Biochemist: What surface does this nanobody cover on its target, a DUF3805 domain-containing protein from an Acidobacteriota bacterium? Both chains are numbered sequentially, without an antibody numbering scheme.

Target: MPVLTDPMGWFTVEVPDGWNRHTEDCVTTLRSPRGIGLLYLSAARHSRGRQDSFGGADFLSRFLRSLGLEVEESEIALTPGLGCRIYTYARRTESAHWTFWSVTDDETALLMSYACSLAELGRESEEVEGIVRSARLYHSAPLH

Starting binder: EVQLVESGGGLVQAGGSLRLSCVASGITISLSFLAWYRQPPGNERDWVATINGGGTNYADSVKGRFTVSRDNAKNTLYLQMNSLEPEDTATYYCWDELTEIWGQGTLVTVSS

A model of the two together, with the target as the first chain:
Amino acid sequence: MPVLTDPMGWFTVEVPDGWNRHTEDCVTTLRSPRGIGLLYLSAARHSRGRQDSFGGADFLSRFLRSLGLEVEESEIALTPGLGCRIYTYARRTESAHWTFWSVTDDETALLMSYACSLAELGRESEEVEGIVRSARLYHSAPLH
Amino acid sequence: EVQLVESGGGLVQAGGSLRLSCVASGITISLSFLAWYRQPPGNERDWVATINGGGTNYADSVKGRFTVSRDNAKNTLYLQMNSLEPEDTATYYCWDELTEIWGQGTLVTVSS
Repeated sequence: MPVLTDPMGWFTVEVPDGWNRHTEDCVTTLRSPRGIGLLYLSAARHSRGRQDSFGGADFLSRFLRSLGLEVEESEIALTPGLGCRIYTYARRTESAHWTFWSVTDDETALLMSYACSLAELGRESEEVEGIVRSARLYHSAPLH
Repeated sequence: EVQLVESGGGLVQAGGSLRLSCVASGITISLSFLAWYRQPPGNERDWVATINGGGTNYADSVKGRFTVSRDNAKNTLYLQMNSLEPEDTATYYCWDELTEIWGQGTLVTVSS
């Protein structure tokens, strides 16, 4: 399973063989060779020396707000990850299913969004969930 | 509040070019699924072009003549329209697939 490493060293994920990736403006897009859906990856980090009083769900809530969505924390699911917590929100529109994640250790978050057409729901969910669950966060040494 | 504001419409002669803009607020377009639609007079709204992280897609009627792009720093979506034909006359709208919000539209008139 190839490992995708964030250029800043903030996260890694395991990506299935043959998936295409493209990075532009600090956002990485992943797509299987079957062209079913799109998975976006980006990262956020709190300023050094500050703690977020709202807990880990704050990263996902802020991410969703930047996409024009106001979502209550009761609509956000929490599951464990690899030394981190995974927050999840899902939404359906007329044309697509959407899933959003933050994978966070309360200092750093890997932010992800996935979209596929309604007809294609479930066709690659195991692979996408595998990518999400493989996520690891790092308190990387400064890159100078 | 999400807003999409189109501009750049106007009157142009057939064969001419025009660039439309859609300035977004309340969303981050680099992470969004955005599209251009158009509504010809007396007709239904038709899909024109889509841009997302997977690339761009175009309706057959505009392929090779229209180009969709975005400027993430300006949070702005563009539609470059070349080799315009009278059949391209329509109100052009930008649309965000996730929020399902439409812009107000900008009128393009192509004279023969």

Structural biologist: It covers strands bearing the target's V27, L38, Y40, W98 and F100, the helix end around S66 and L67, and a polar loop from T93 to S95. These structures and outcomes are model predictions, and experiments might disagree.

Biochemist: The first trial is L31→F, in the binder's CDR1. Weaker or stronger?

Structural biologist: Weaker, in the prediction. Leucine lies against the target's V27, Y40 and L67. Phenylalanine reaches F63 but loses Y40, apparently a poor exchange in this setting.

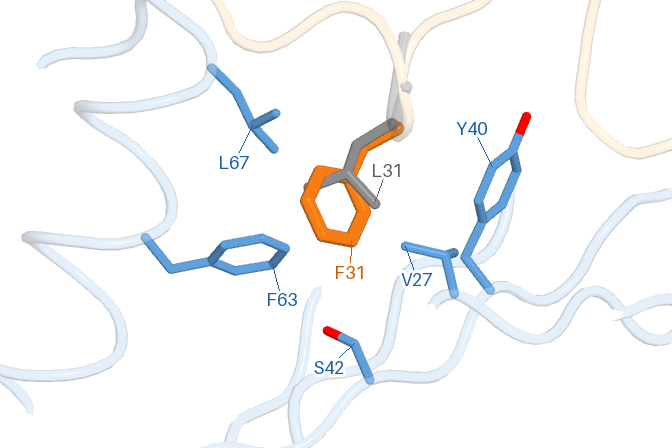
Binder L31→F near target V27, Y40, F63 and L67, with the old side chain gray, the new one orange and target residues blue. Here and below, any dashes link polar atoms that lie close in one sampled model; only those that persist from model to model count as bonds in the text.

Biochemist: Does G26→A, also in CDR1, raise, lower or preserve binding?

Structural biologist: It lowers predicted binding. Glycine skims the target from R65 to G68, and alanine does much the same, minus L67. That explains little, though the loop may need glycine's backbone freedom.

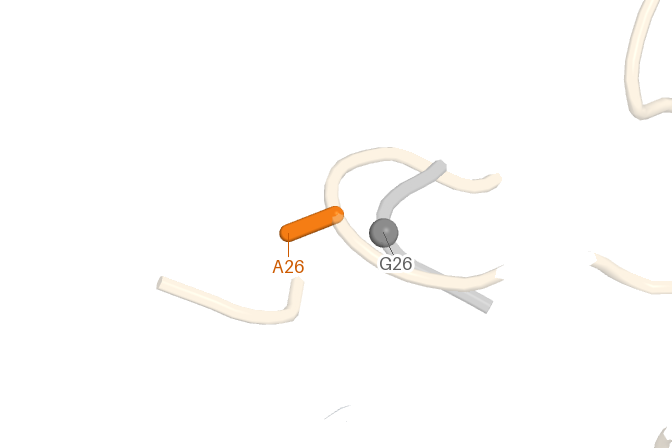
Binder G26→A, with no target residue close enough to draw.

Biochemist: With T28→D/G53→F, in CDR1 and CDR2, would the binder hold on more firmly?

Structural biologist: No, far less firmly, as modelled. Aspartate keeps the backbone pairing with the target's S66 but loses threonine's side-chain hydrogen bond. Phenylalanine presses against the target's V27 and Y40, giving up glycine's backbone hydrogen bond to Y40. Either change could be responsible.

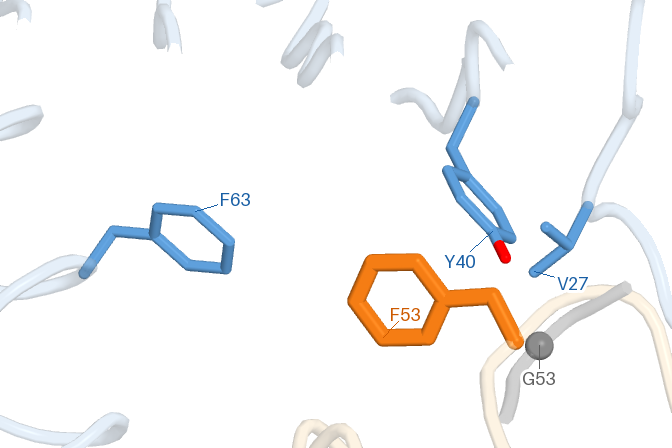
Binder G53→F near target V27, Y40 and F63, with the old binder laid onto the new pose.

Biochemist: Is the binder with G26→T weaker or stronger?

Structural biologist: It is predicted to be weaker. Threonine only grazes the target's S66, and the binder's T28 loses its side-chain bond to that residue. CDR3 gains polar contacts, evidently too little to compensate.

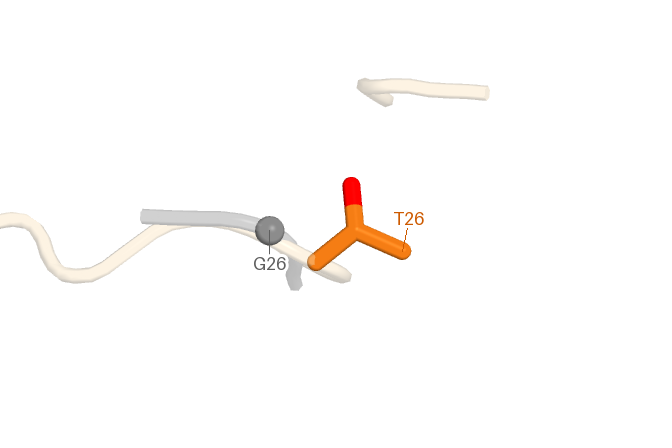
Binder G26→T, with no target residue within drawing range.

Biochemist: What does T28→I alone do to binding?

Structural biologist: It lowers it, by the prediction. The backbone pairing with the target's S66 survives, but isoleucine has no hydroxyl to bond to that residue's backbone. Nonpolar contact seems a poor substitute.

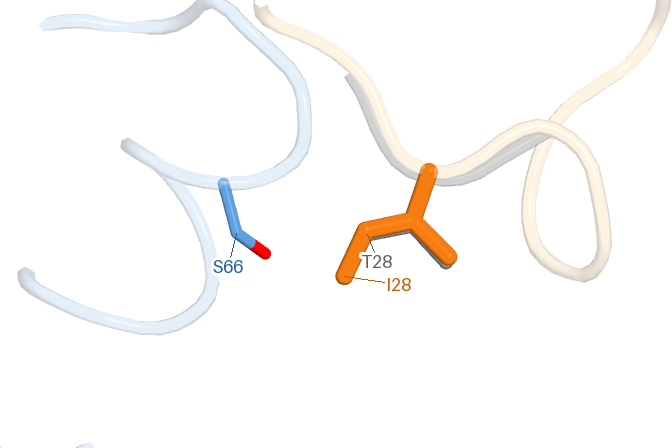
Binder T28→I beside target S66.

Biochemist: Would F33→I, in CDR1, give a firmer hold?

Structural biologist: Yes, a firmer one is predicted. Phenylalanine spans the target's L38, Y40, W98 and A115, whereas isoleucine keeps only W98. However, the binder's E97 leaves its packing against W98 and gains hydrogen bonds to the target's T93 and the A96 backbone. The smaller side chain may let CDR3 settle better. This becomes the current lead.

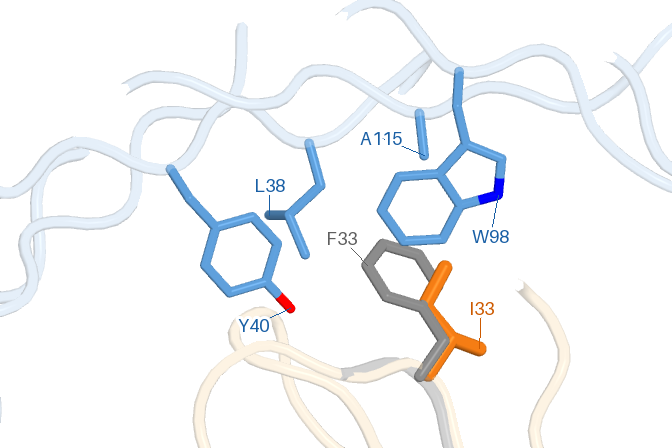
Binder F33→I among target L38, Y40, W98 and A115.

Biochemist: On that lead, is I27→V in CDR1 weaker or stronger?

Structural biologist: Weaker, as computed. Valine retains the target's L67 and adds G68, while the binder's N52 loses the target's L38. The local contacts offer no clear cause, but the shorter side chain may support the loop less well.

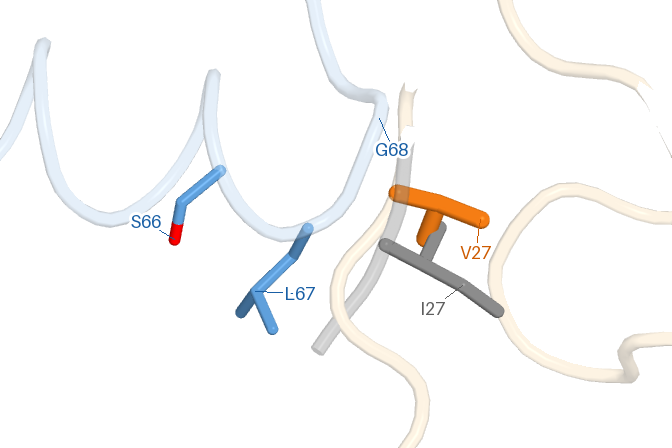
Binder I27→V near target S66, L67 and G68.

Biochemist: How does G26→S/E100→N, in CDR1 and CDR3, affect binding?

Structural biologist: Predicted binding drops sharply. Asparagine removes a like-charge pairing with the target's E94, but also gives up the hydrogen bond to its backbone and the contact with T93. Serine only brushes the target's R65, and the binder's V2 and T28 lose contacts at the helix end. The changes' effects cannot be separated.

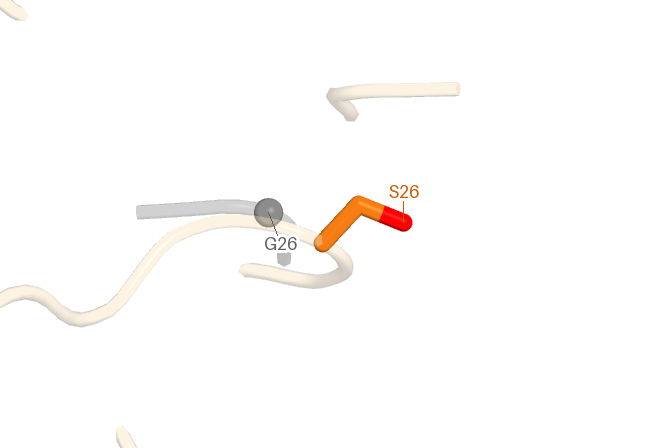
Binder G26→S, with no target residue near enough to show.

Biochemist: Would L31→N/S32→F tighten CDR1's grip?

Structural biologist: No, the predicted grip is far weaker, and the binder cannot be placed reliably. In the current lead, L31 nestles among the target's V27, F63 and L67, while S32 just reaches Y40. Asparagine plausibly suits that greasy patch badly, though phenylalanine may contribute.

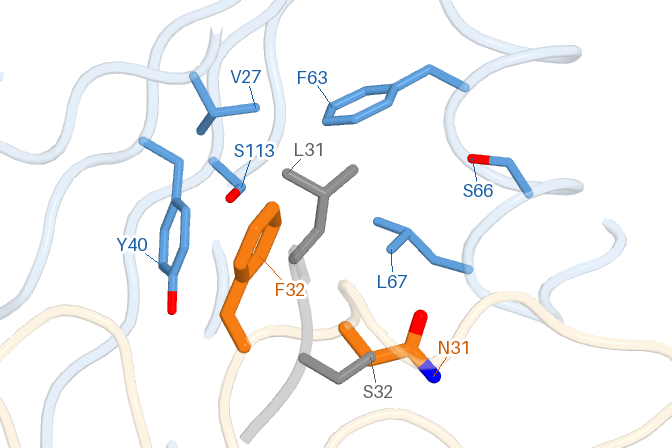
Binder L31→N/S32→F laid onto the earlier design's pose, near target V27, Y40, F63 and L67.

Biochemist: Weaker or stronger with I27→H?

Structural biologist: Neither, as predicted binding is about the same. Histidine keeps the target's L67 and adds G68. The binder's E100 gains a salt bridge to the target's R91, perhaps offsetting losses at binder V2, T28 and L31. Valine made the same local contacts, so these don't explain the difference. The current lead keeps isoleucine.

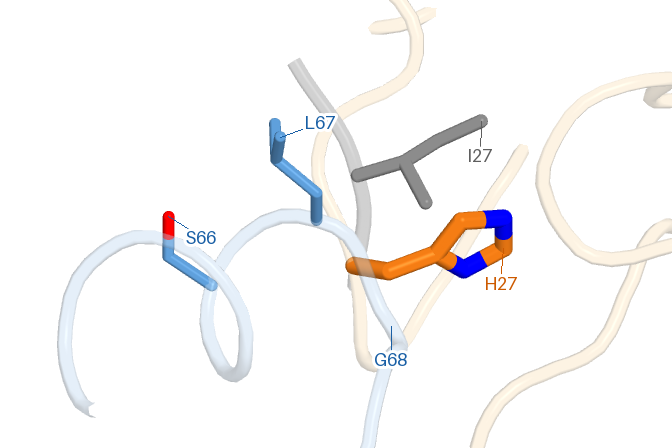
Binder I27→H near target S66, L67 and G68.

Biochemist: Does G53→L raise, lower or preserve binding?

Structural biologist: It greatly lowers computed binding. Leucine meets the target's T29 and Y40, but the backbone hydrogen bond to Y40 disappears, and binder V2, T28 and L31 lose contacts. The added bulk probably nudges the binder out of position.

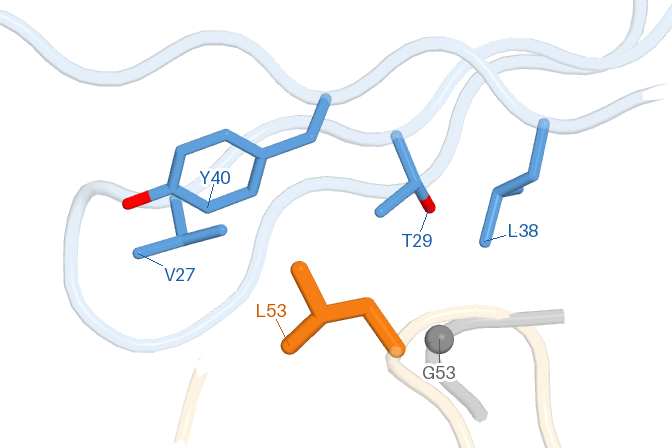
Binder G53→L near target V27, T29, L38 and Y40.

Biochemist: Would G53→I hold more firmly than the current lead?

Structural biologist: No, far less firmly in the prediction. Isoleucine also touches the target's T29 and Y40 at the expense of the backbone bond. Phenylalanine lost that bond too, suggesting this close approach leaves no room for bulk.

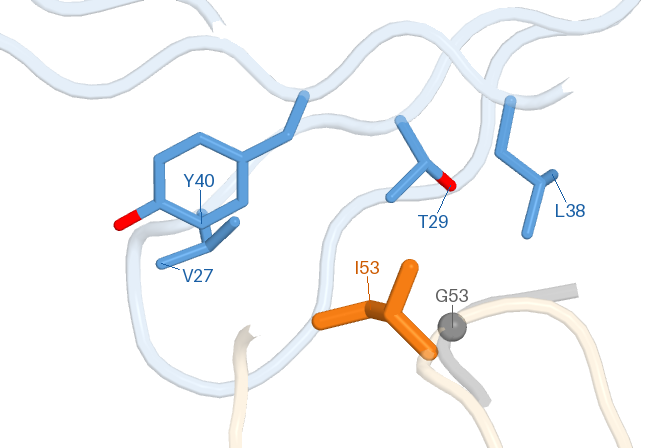
Binder G53→I near target V27, T29, L38 and Y40.

Biochemist: Is G26→D/E100→Y weaker or stronger?

Structural biologist: It is predicted to be much weaker, with no dependable binding arrangement to inspect. It replaces both the flexible glycine and the glutamate that bonds to the target's E94 backbone, so I cannot single out either change.

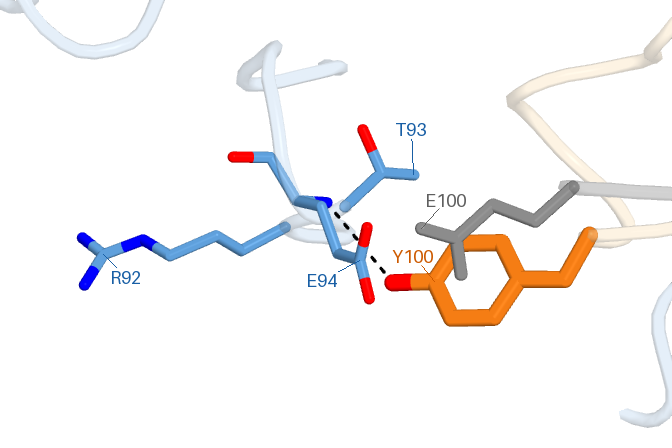
Binder E100→Y near target R92, T93 and E94.

Biochemist: What does S30→R/L31→F, both in CDR1, do to binding?

Structural biologist: It raises predicted binding, making this the current lead. Serine only skirts the target's Y40, whereas arginine forms a salt bridge with D25 and lies along V27. Phenylalanine keeps leucine's contacts with the target's V27, F63 and L67 and adds Y40. L31→F alone fared worse earlier, but that binder still had F33, so arginine cannot take sole credit.

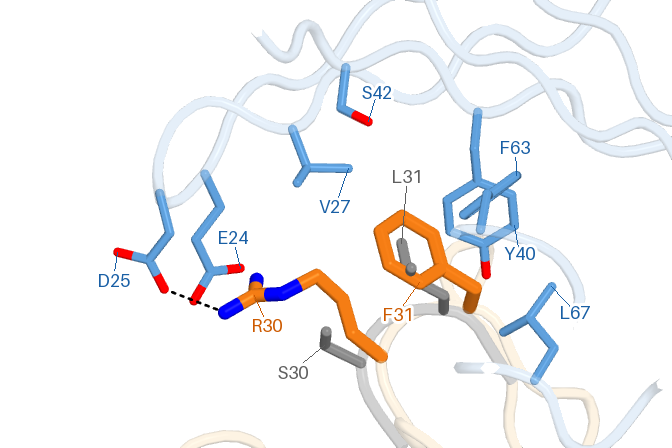
Binder S30→R/L31→F near target D25, V27, Y40, F63 and L67.

Biochemist: From there, would G54→Q in CDR2 give a firmer hold?

Structural biologist: No, a far looser one is expected. Glycine lightly touches the target's R31 and L38. Glutamine leans on both and on T29, while the binder's E97 loses its packing against the target's T93. The extra contact may amount to crowding, or the turn may need glycine.

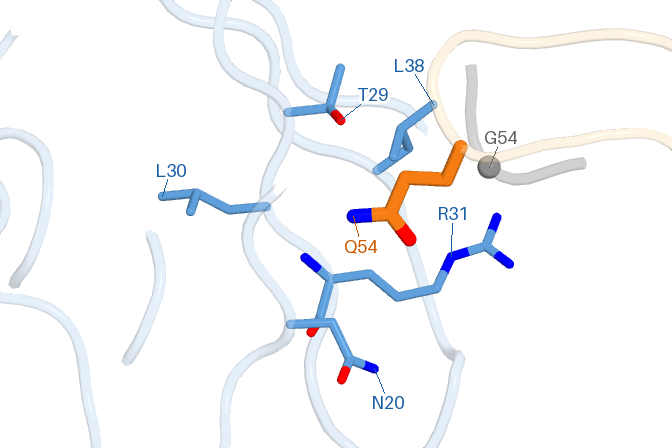
Binder G54→Q near target T29, R31 and L38.

Biochemist: And S32→H in CDR1, weaker or stronger?

Structural biologist: Stronger, according to the prediction. Serine hardly reaches the target's Y40, while histidine rests against L67, probably covering more of that hydrophobic side chain. The change is kept.

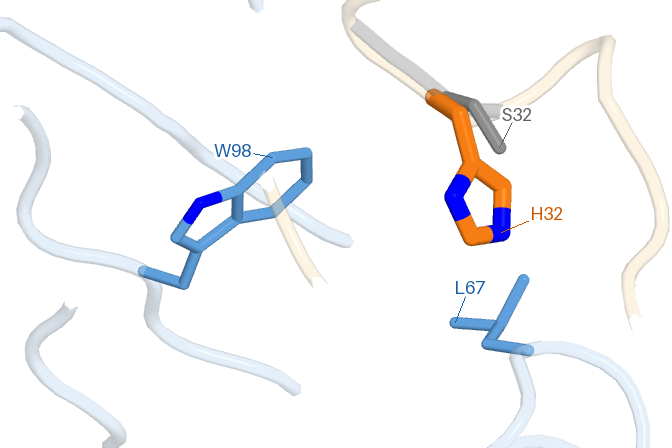
Binder S32→H near target L67 and W98.

Biochemist: Which design is best overall?

Structural biologist: That one, carrying S30→R/L31→F/S32→H/F33→I. It is predicted to bind far better than the starting design, with a confidently modelled interface.

Its sequence is: EVQLVESGGGLVQAGGSLRLSCVASGITIRFHILAWYRQPPGNERDWVATINGGGTNYADSVKGRFTVSRDNAKNTLYLQMNSLEPEDTATYYCWDELTEIWGQGTLVTVSS

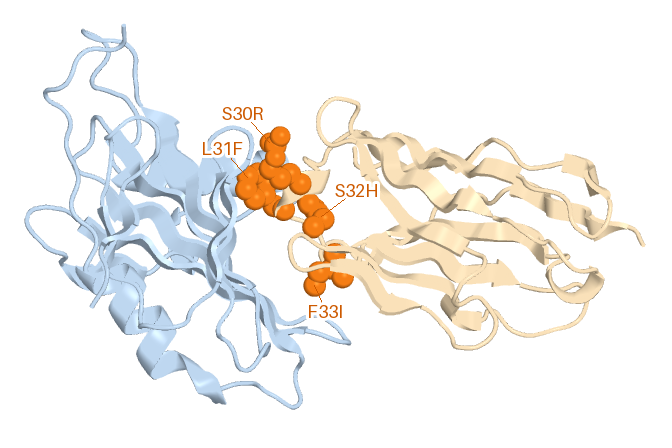
The final complex, with the target pale blue, the binder pale orange and side chains that differ from the start as orange spheres.

Biochemist: So what does this target want from a binder?

Structural biologist: The predictions favor nonpolar cover for its hydrophobic patch. Binder F31 meets target V27, Y40, F63 and L67, although phenylalanine is favored only in a design that also has R30 and I33. Binder I27 and H32 add cover on L67, and isoleucine at binder position 33 suits the target's W98 better than phenylalanine does. The binder's L98, never varied, sits against target L67, L69, W98 and F100.

Around that patch, they favor polar partners: binder R30 for the target's D25, the hydroxyl of binder T28 for the target's S66 backbone, and binder E97 and E100 for the target's T93 to A96 loop. The evidence for R30 and E100 comes only from paired changes.

They also favor keeping the binder's glycines at 26, 53 and 54. Above all, avoid bulk at 53 and 54, where new contacts come with much weaker predicted binding.